Computed effects of interface substitutions in an antibody Fv against poly(3-hydroxyalkanoate) depolymerase

The target is poly(3-hydroxyalkanoate) depolymerase from Chitinophaga, possibly a single domain of it: MIRELPVIKCLVFMTTTEIFRLLVINLSEIIPYAGDKEIDRSDMLSPLGADSIGRAILIEKTLEDLHLNVPRPEFHSATNLGELADLFYERYTATHTITVT

The starting binder is an antibody Fv with heavy chain H: and light chain L:, each numbered sequentially from its first residue: VH: EVQLVESGGGVVQPGRSLRLSCAASEFTFSSYGMHWVRQAPGKGLEWVALIFPSGKFKYYADSVKGRFTISRDNSKNTLYLQMNSLRAEDTAVYYCARDTEIEYSYRWTLDVWGQGTTVTVSS VL: EIVMTQSPAFMSATPGDKVNISCKASQDIGIALNWYQQKPGEAAIFIIQEATNRAPGISPRFSGSGYGTDFTLTINNIESEDAAYYFCLQNILLPLTFGGGTKVEIK

Here is the predicted structure of the unmutated complex.
């Protein structure tokens, strides 16, 4: 006899690493990456060639991708890509509840 | 052993649709990004599409944008490629490939591949 | 889009030979290059990560070298089981792009 299990719905599951990869893709559309430079969590936007306009575009695109209605200034404290991904993760999880039913 | 098995290929006329499936086993499917890659007869490999582990973010080669849709069902460990408005140049063997484990990855590895499923589009 | 140019398209080798396969990128990609092996009708096998690092379980007969735009896959002491297609992949920018492939035959 097979017991019917309850249906489990995971609405959306997102990790800081997935957000980091999203940020790297969005950054590559703003500043085409070329060369031997590795992009990792500790990289700062300015040395990668993103000025204040580039940073704003990156944040806006990522807010749009995540469907977040959060003012850009809330991301000003991030000093590198890793911290930026962490802030996006915090805001994403604050507005999106993972439901297991 | 980690496995990916494609299915759903066939012979169809131009303008028709097909849906490909890729069944994943022996790994935590929901933790990995997934790709479709194709190889036309006598040609090299062409990257087709990427879907993130969550299923929310999807990227396509220009040659298929607007016609193909990548999707996944993490509860069934299955990756899909919906191919609409098929053209003769879509004739290829289609492979699914697993991206590396997502934790702190910033490069696309394609570390496990399926054996492929053949799509032939001809009048 | 980063164009990957692979050469030669074909080669024949005798068991014991050293074989070199070249892959060139249209722009500097640093070490962001992987190599794959595919036998007819089979799934591709991941052999070299980041230009030089053998994937787990890959024979030390395979080695990779290169940096920037010029990359080489080397197969030392080639064996009949190495008959396959070999492809490079640049893996830093979407769209991902592959070299045209090299068919290696063993006499």
């Amino acid at each position: 006899m097979i017991r019917e299990l309850p249906v489990i719905k995971c609405l959306v599951f997102m990790t800081t690493t997935e957000i980091f990869r999203l940020l790297v893709i969005n950054l590559s559309e703003i500043i085409p990456y070329a060369g031997d430079k590795e992009i990792d969590r500790s990289d700062m936007l300015s040395p990668l060639g993103a000025d204040s306009i580039g940073r704003a575009i990156l944040i806006e695109k990522t807010l749009e991708d995540l469907h977040l209605n959060v003012p850009r200034p809330e991301f000003h404290s991030a000093t590198n890509l890793g911290e930026l991904a962490d802030l996006f993760y915090e805001r994403y999880t604050a507005t999106h509840t993972i439901t297991v039913t | 052993e980690v496995q990916l098995v494609e299915s759903g290929g066939g012979v169809v006329q131009p303008g028709r649709s097909l849906r490909l499936s890729c069944a994943a086993s022996e790994f935590t499917f929901s933790s990995y990004g997934m790709h479709w890659v194709r190889q036309a007869p006598g040609k090299g490999l062409e990257w087709v599409a990427l879907i993130f582990p969550s299923g929310k973010f999807k990227y396509y080669a220009d040659s298929v944008k607007g016609r193909f849709t990548i999707s996944r069902d993490n509860s069934k460990n299955t990756l899909y490629l919906q191919m609409n408005s098929l053209r003769a140049e879509d004739t290829a063997v289609y492979y699914c490939a697993r991206d590396t484990e997502i934790e702190y990855s910033y490069r696309w590895t394609l570390d496990v591949w399926g054996q492929g499923t053949t799509v032939t589009v001809s009048s | 889009e980063i164009v990957m140019t692979q050469s030669p398209a074909f080669m024949s080798a005798t068991p014991g030979d050293k074989v070199n396969i070249s892959c060139k990128a249209s722009q500097d990609i640093g070490i962001a290059l992987n190599w794959y092996q595919q036998k007819p009708g089979e799934a591709a096998i991941f052999i070299i990560q980041e230009a030089t690092n053998r994937a787990p379980g890959i024979s030390p007969r395979f080695s990779g070298s290169g940096y920037g735009t010029d990359f080489t896959l080397t197969i030392n002491n080639i064996e009949s089981e190495d008959a396959a297609y070999y492809f490079c992949l640049q893996n830093i920018l979407l769209p991902l792009t592959f070299g045209g492939g090299t068919k290696v035959e063993i006499k």

Every structure and every binding outcome reported here is a computed inference; nothing has been measured.

The H:Y104E variant of the starting design, which serves as the first reference, is predicted to be a weaker binder. Y104 sits in CDR-H3, where its ring lies against target R41. With E104 the model gives no reliable placement, so the contacts cannot account for the loss. Opposite charge alone would seem to favor glutamate beside an arginine, so that simple argument fails here. The reference stays as it was.

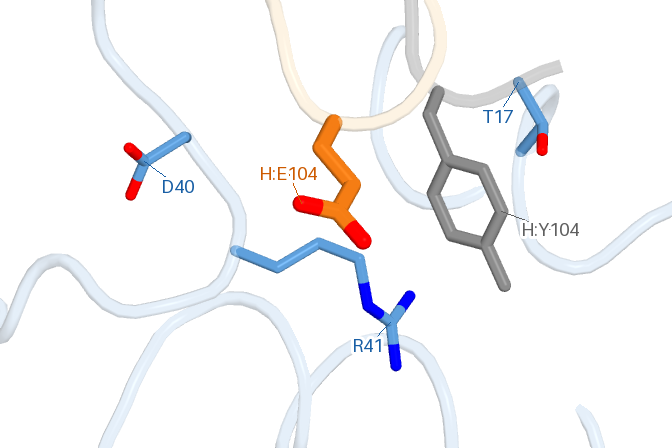
Close-up of H:Y104E, with the old side chain in gray, the new one in orange and target residues T17, D40 and R41 in blue. Throughout, dashed lines are the polar contacts of just the one model drawn; the description keeps to bonds found in a majority of the models.

H:I102L is predicted to make binding little different from the reference. I102, also in CDR-H3, only grazes target T17 and R21, and L102 has no lasting contact with the target. Elsewhere, H:K56 loses its contact with target V12. Isoleucine and leucine are equally greasy and nearly equal in size, which may be why so little changes. The substitution is not carried forward.

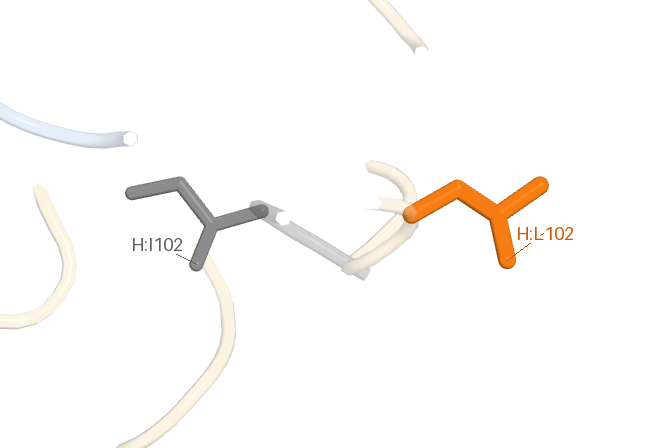
Close-up of H:I102L, with the old binder laid onto the new pose and no target residue close enough to be drawn.

H:G33E may render the binder far more potent than the reference, according to the prediction. G33, in CDR-H1, has no side chain to offer and makes no steady contact with the target. E33 lies against target R21 and forms a salt bridge with it. H:F52 also gains contact with target M14, and L:L93 with S28, while H:F57 loses L66 and the backbone of H:R107 loses its hydrogen bond to R21. The likely reason for the gain is the new pairing of opposite charges. This design becomes the reference, so E33 is carried forward.

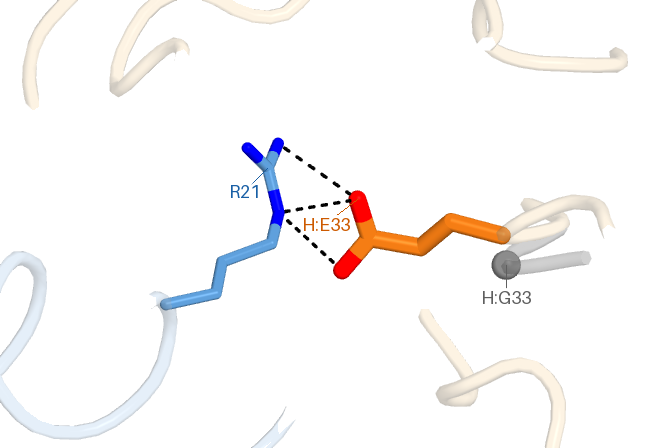
Close-up of H:G33E beside target R21.

H:E33R and H:P53L, made together, probably impair binding severely, by the model's estimate. In the reference, E33 holds its salt bridge with target R21, and P53, in CDR-H2, rests on target E18. Neither R33 nor L53 is placed with confidence. Arginine at position 33 would bring a positive charge towards the positive R21, a plausible source of trouble, but the pair does not show how much each substitution contributes. Both are dropped.

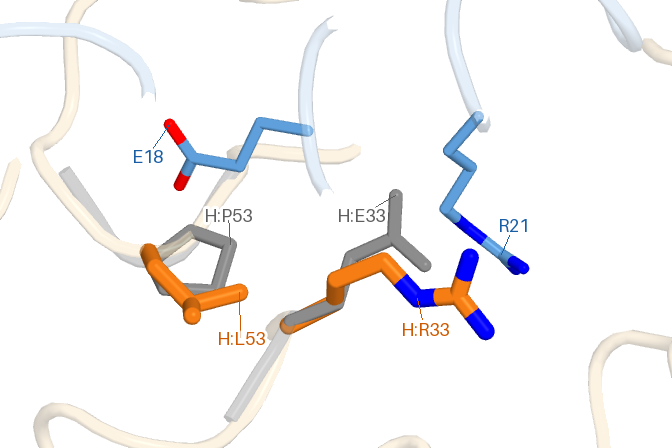
Close-up of H:P53L and H:E33R, with the variant laid onto the earlier design's pose near target E18 and R21.

For the variant with L:I31K and L:L93W, predicted affinity for the target falls relative to the reference. I31, in CDR-L1, lies against target D36, whereas K31 makes only slight contact with E38. In CDR-L3, L93 touches target S28, and the larger W93 reaches V24, S28 and I39. The binder shifts on the target: H:F52 leaves R21, and H:S54 loses both its hydrogen bonds to E18. H:E101 gains a hydrogen bond to T15 and contact with T17, but H:E33 now sits near the like-charged E18. The wider contact of tryptophan apparently does not offset these losses, though the two substitutions cannot be separated here. The reference is unchanged.

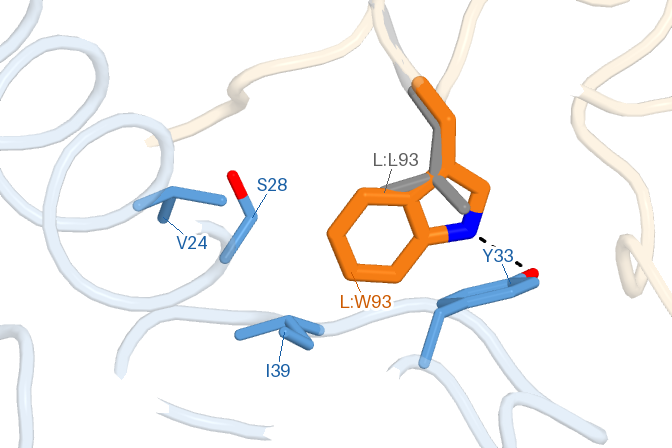
Close-up of L:L93W, with the old binder laid onto the new pose near target V24, S28, Y33 and I39.

The H:F52Y variant is predicted to be a far weaker binder than the reference. F52 is in CDR-H2, and its ring lies against target M14, E18, R21, L22 and I25. Y52 keeps the aromatic ring and adds a hydroxyl, yet its pose is not reliable. The added polar group may be poorly suited to a site lined partly by M14, L22 and I25. F52 is retained.

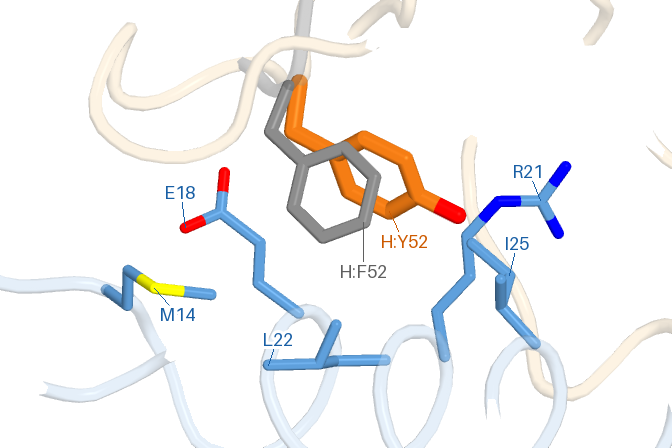
Close-up of H:F52Y, with the variant laid onto the earlier design's pose near target M14, E18, R21, L22 and I25.

H:F52R is predicted to make binding far weaker. The same phenylalanine, with the same five target neighbors, is replaced by a long, positively charged side chain, and again no dependable pose results. Arginine gives up the greasy ring and brings its charge to a site that already contains target R21, which may explain the loss. F52 stays in the reference.

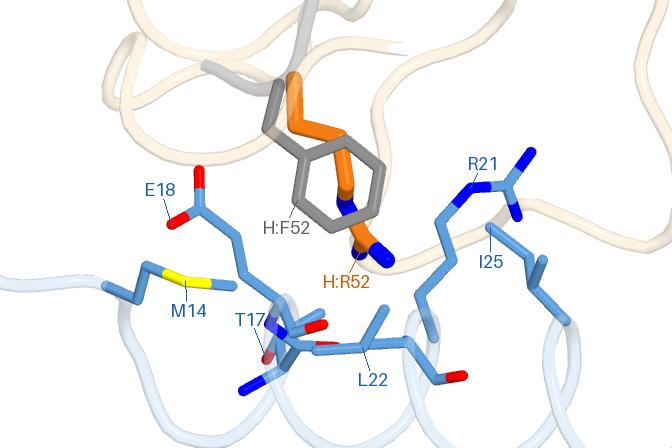
Close-up of H:F52R, with the variant laid onto the earlier design's pose near target M14, T17, E18, R21, L22 and I25.

L:G30K may render the binder less potent than the reference, as modelled. G30, in CDR-L1, makes slight contact with target G35 and D36. K30 instead lies against E38, an oppositely charged neighbor. The pose shifts, however: H:F52 loses R21 and H:S54 loses both hydrogen bonds to E18, while H:E101 gains T15 and T17 but comes near the like-charged E18. The new light-chain contact probably does not repay what the heavy chain gives up. G30 is kept.

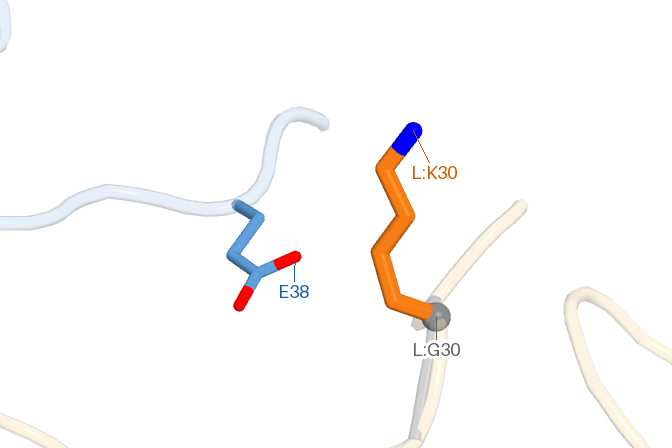
Close-up of L:G30K, with the old binder laid onto the new pose near target E38.

L:I31K alone probably impairs binding, according to the prediction. I31 again exchanges its contact with target D36 for a slight one with E38, and the pose moves. H:K56 loses V12, H:Y106 loses E38 and L:L93 loses S28. Replacing a compact greasy side chain with a long charged one seems to cost contact that the charge does not recover. This isolates lysine 31 as harmful in the model, while the effect of L:L93W on its own remains unknown. I31 is kept.

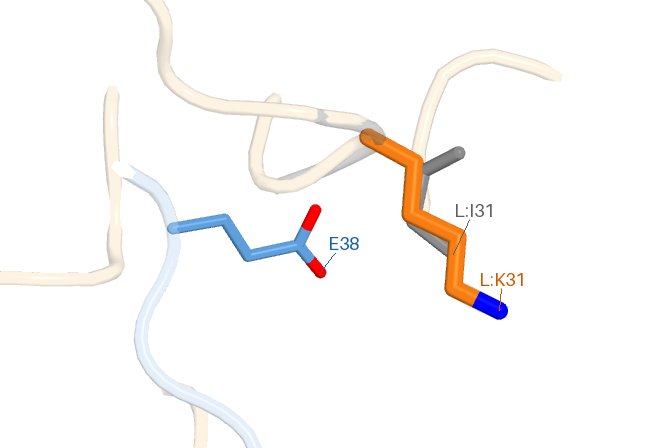
Close-up of L:I31K, with the old binder laid onto the new pose near target E38.

For the L:L93N variant, predicted affinity stays about level with the reference. L93 touches target S28, and the smaller, polar N93 does so only lightly. H:S105 gains a hydrogen bond to target E38, as does the backbone of H:Y106. These gains may balance the reduced contact at position 93. The substitution is not carried forward.

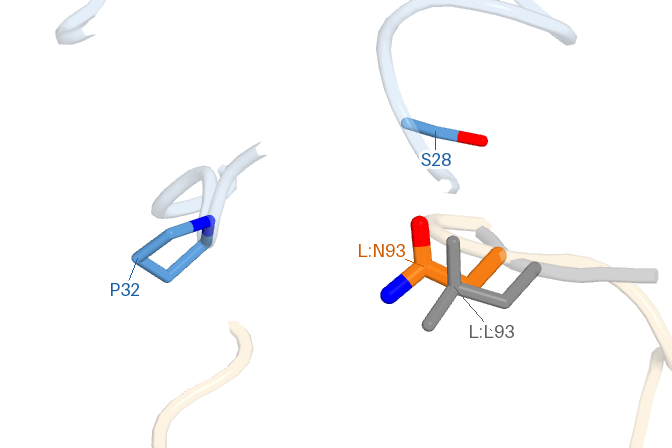
Close-up of L:L93N near target S28 and P32.

The variant with H:S54K and H:Y106V is predicted to be a far weaker binder than the reference. S54, in CDR-H2, hydrogen-bonds to target E18 through both its side chain and its backbone. Y106, in CDR-H3, lies against E38 and I39. Neither K54 nor V106 has a trustworthy pose. Valine lacks the size and ring of tyrosine, and lysine is much bulkier than serine, so either change could contribute, and the pair does not show which matters more. Both are dropped.

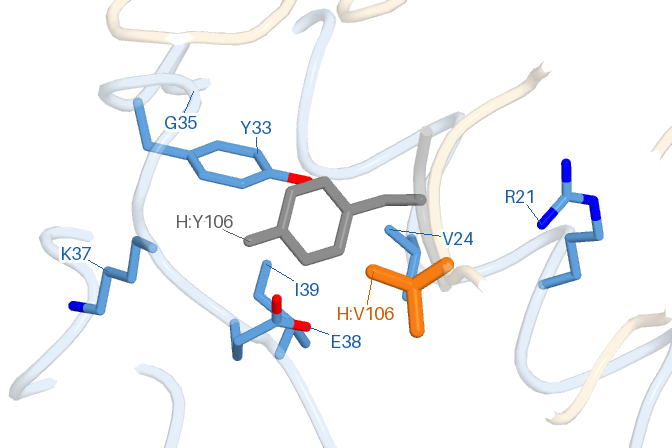
Close-up of H:Y106V, with the variant laid onto the earlier design's pose near target R21, V24, Y33, G35, K37, E38 and I39.

H:S54T and H:F57L together are predicted to make binding stronger. Both positions are in CDR-H2. T54 keeps the two hydrogen bonds of S54 to target E18 and also lies against V12 and E18. F57 contacts M14, L22 and D65; L57 keeps the first two and gives up D65. Threonine's extra methyl group may add useful contact without sacrificing the hydroxyl, but the gain belongs to the pair and cannot be divided. Both substitutions enter the new reference.

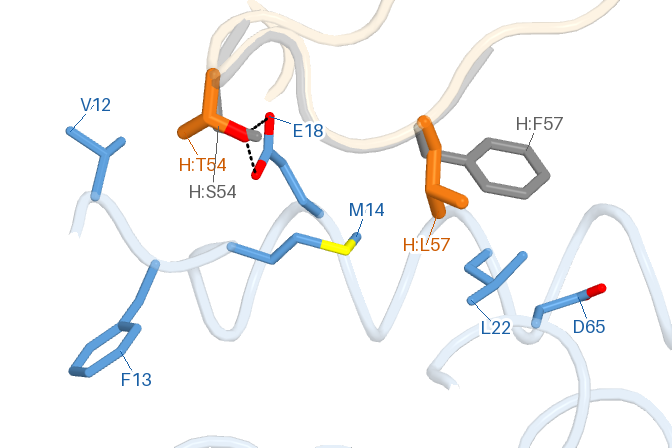
Close-up of H:S54T and H:F57L near target V12, F13, M14, E18, L22 and D65.

H:Y104G may leave the binder about as potent as the reference, as modelled. In this reference Y104 no longer has a steady contact with the target, and G104 only brushes E38. The side chain of H:R107 loses a hydrogen bond to the backbone of target K37. With little contact at stake, removing the tyrosine side chain plausibly costs little. The reference keeps Y104.

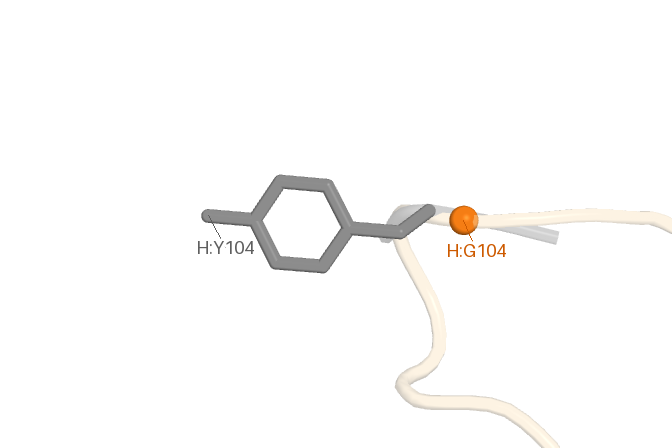
Close-up of H:Y104G, with no target residue close enough to be drawn.

H:K58Q probably improves binding, by the model's estimate. K58 lies in CDR-H2 without steady contact with the target, and Q58 has none either. The recorded changes are at H:Y106, whose backbone gains a hydrogen bond to target E38 while its contact with I39 is lost. The substitution removes a positive charge, but the contacts do not show why that should help. Q58 is carried forward in a new reference.

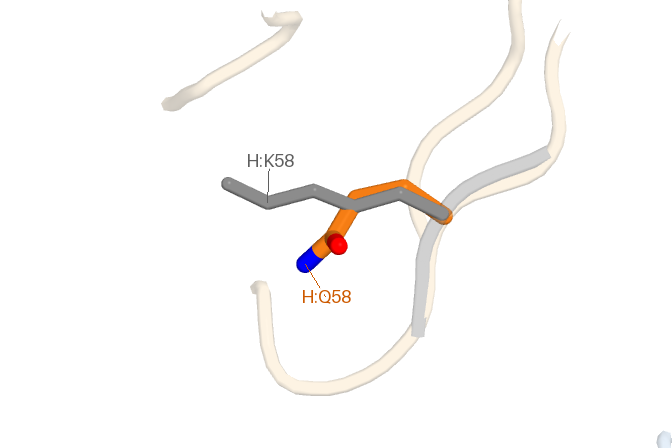
Close-up of H:K58Q, with no target residue close enough to be drawn.

For the variant with H:E33F and H:I102Y, predicted affinity stays about level with the reference. F33 still lies against target R21 but has no salt bridge, and Y102 loses the contacts of I102 with T17 and R21. H:F52 also leaves R21, and the backbone hydrogen bonds from H:Y106 to E38 and from L:I31 to G35 disappear. In return, H:Y106 reaches V24 and I39, and H:R107 forms a salt bridge with E38. The new contacts may offset the old, with the two substitutions inseparable. Neither is adopted.

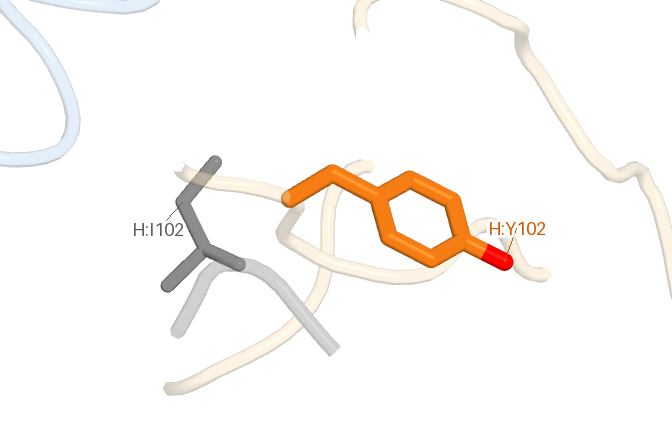
Close-up of H:I102Y, with the old binder laid onto the new pose and no target residue close enough to be drawn.

The L:G30D variant is predicted to be a far weaker binder than the reference. G30 has only slight contact with target G35 and D36, whereas D30 lies directly against D36. H:I102 loses T17, and the backbone hydrogen bonds from H:Y106 to E38 and from L:I31 to G35 are lost. Two negative charges side by side probably repel. G30 is kept.

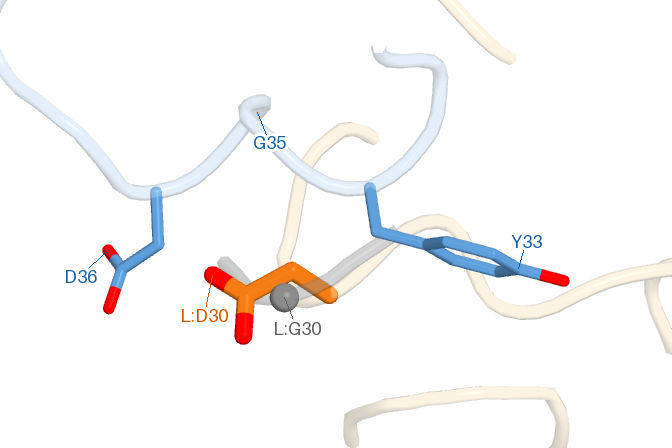
Close-up of L:G30D near target Y33, G35 and D36.

The best design overall is therefore the reference carrying H:G33E, H:S54T, H:F57L and H:K58Q, predicted to bind far more strongly than the starting design: VH: EVQLVESGGGVVQPGRSLRLSCAASEFTFSSYEMHWVRQAPGKGLEWVALIFPTGKLQYYADSVKGRFTISRDNSKNTLYLQMNSLRAEDTAVYYCARDTEIEYSYRWTLDVWGQGTTVTVSS VL: EIVMTQSPAFMSATPGDKVNISCKASQDIGIALNWYQQKPGEAAIFIIQEATNRAPGISPRFSGSGYGTDFTLTINNIESEDAAYYFCLQNILLPLTFGGGTKVEIK

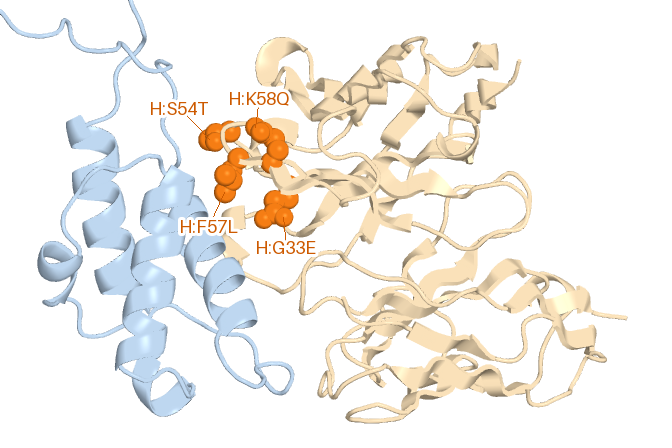
The whole final complex, with the target in pale blue, the binder in pale orange and the side chains that differ from the start as orange spheres.

The predictions favor a binder whose heavy chain covers the target helix bearing E18, R21, L22 and I25, together with nearby V12 and M14. Position H:52 calls for phenylalanine; both tyrosine and arginine are predicted to be very costly. At H:33, glutamate facing R21 gives a large computed gain over glycine. Phenylalanine holds level there only alongside H:I102Y, and arginine fails only in company with H:P53L, so neither is judged alone. At H:54, a small hydroxyl side chain suits E18, and at H:57 a greasy one suits M14 and L22, although threonine and leucine were favored as a pair. Glutamine is preferred to lysine at H:58 for reasons the contacts leave open. H:104 tolerates glycine but not glutamate, and H:102 accepts leucine.

On the light chain, the predictions favor glycine at L:30, where either charge is harmful, and isoleucine rather than lysine at L:31. L:93 tolerates asparagine. Above all, they advise against adding charge beside the G35 to E38 loop for the sake of one new contact, and against disturbing H:F52 or the hydrogen bonds to E18.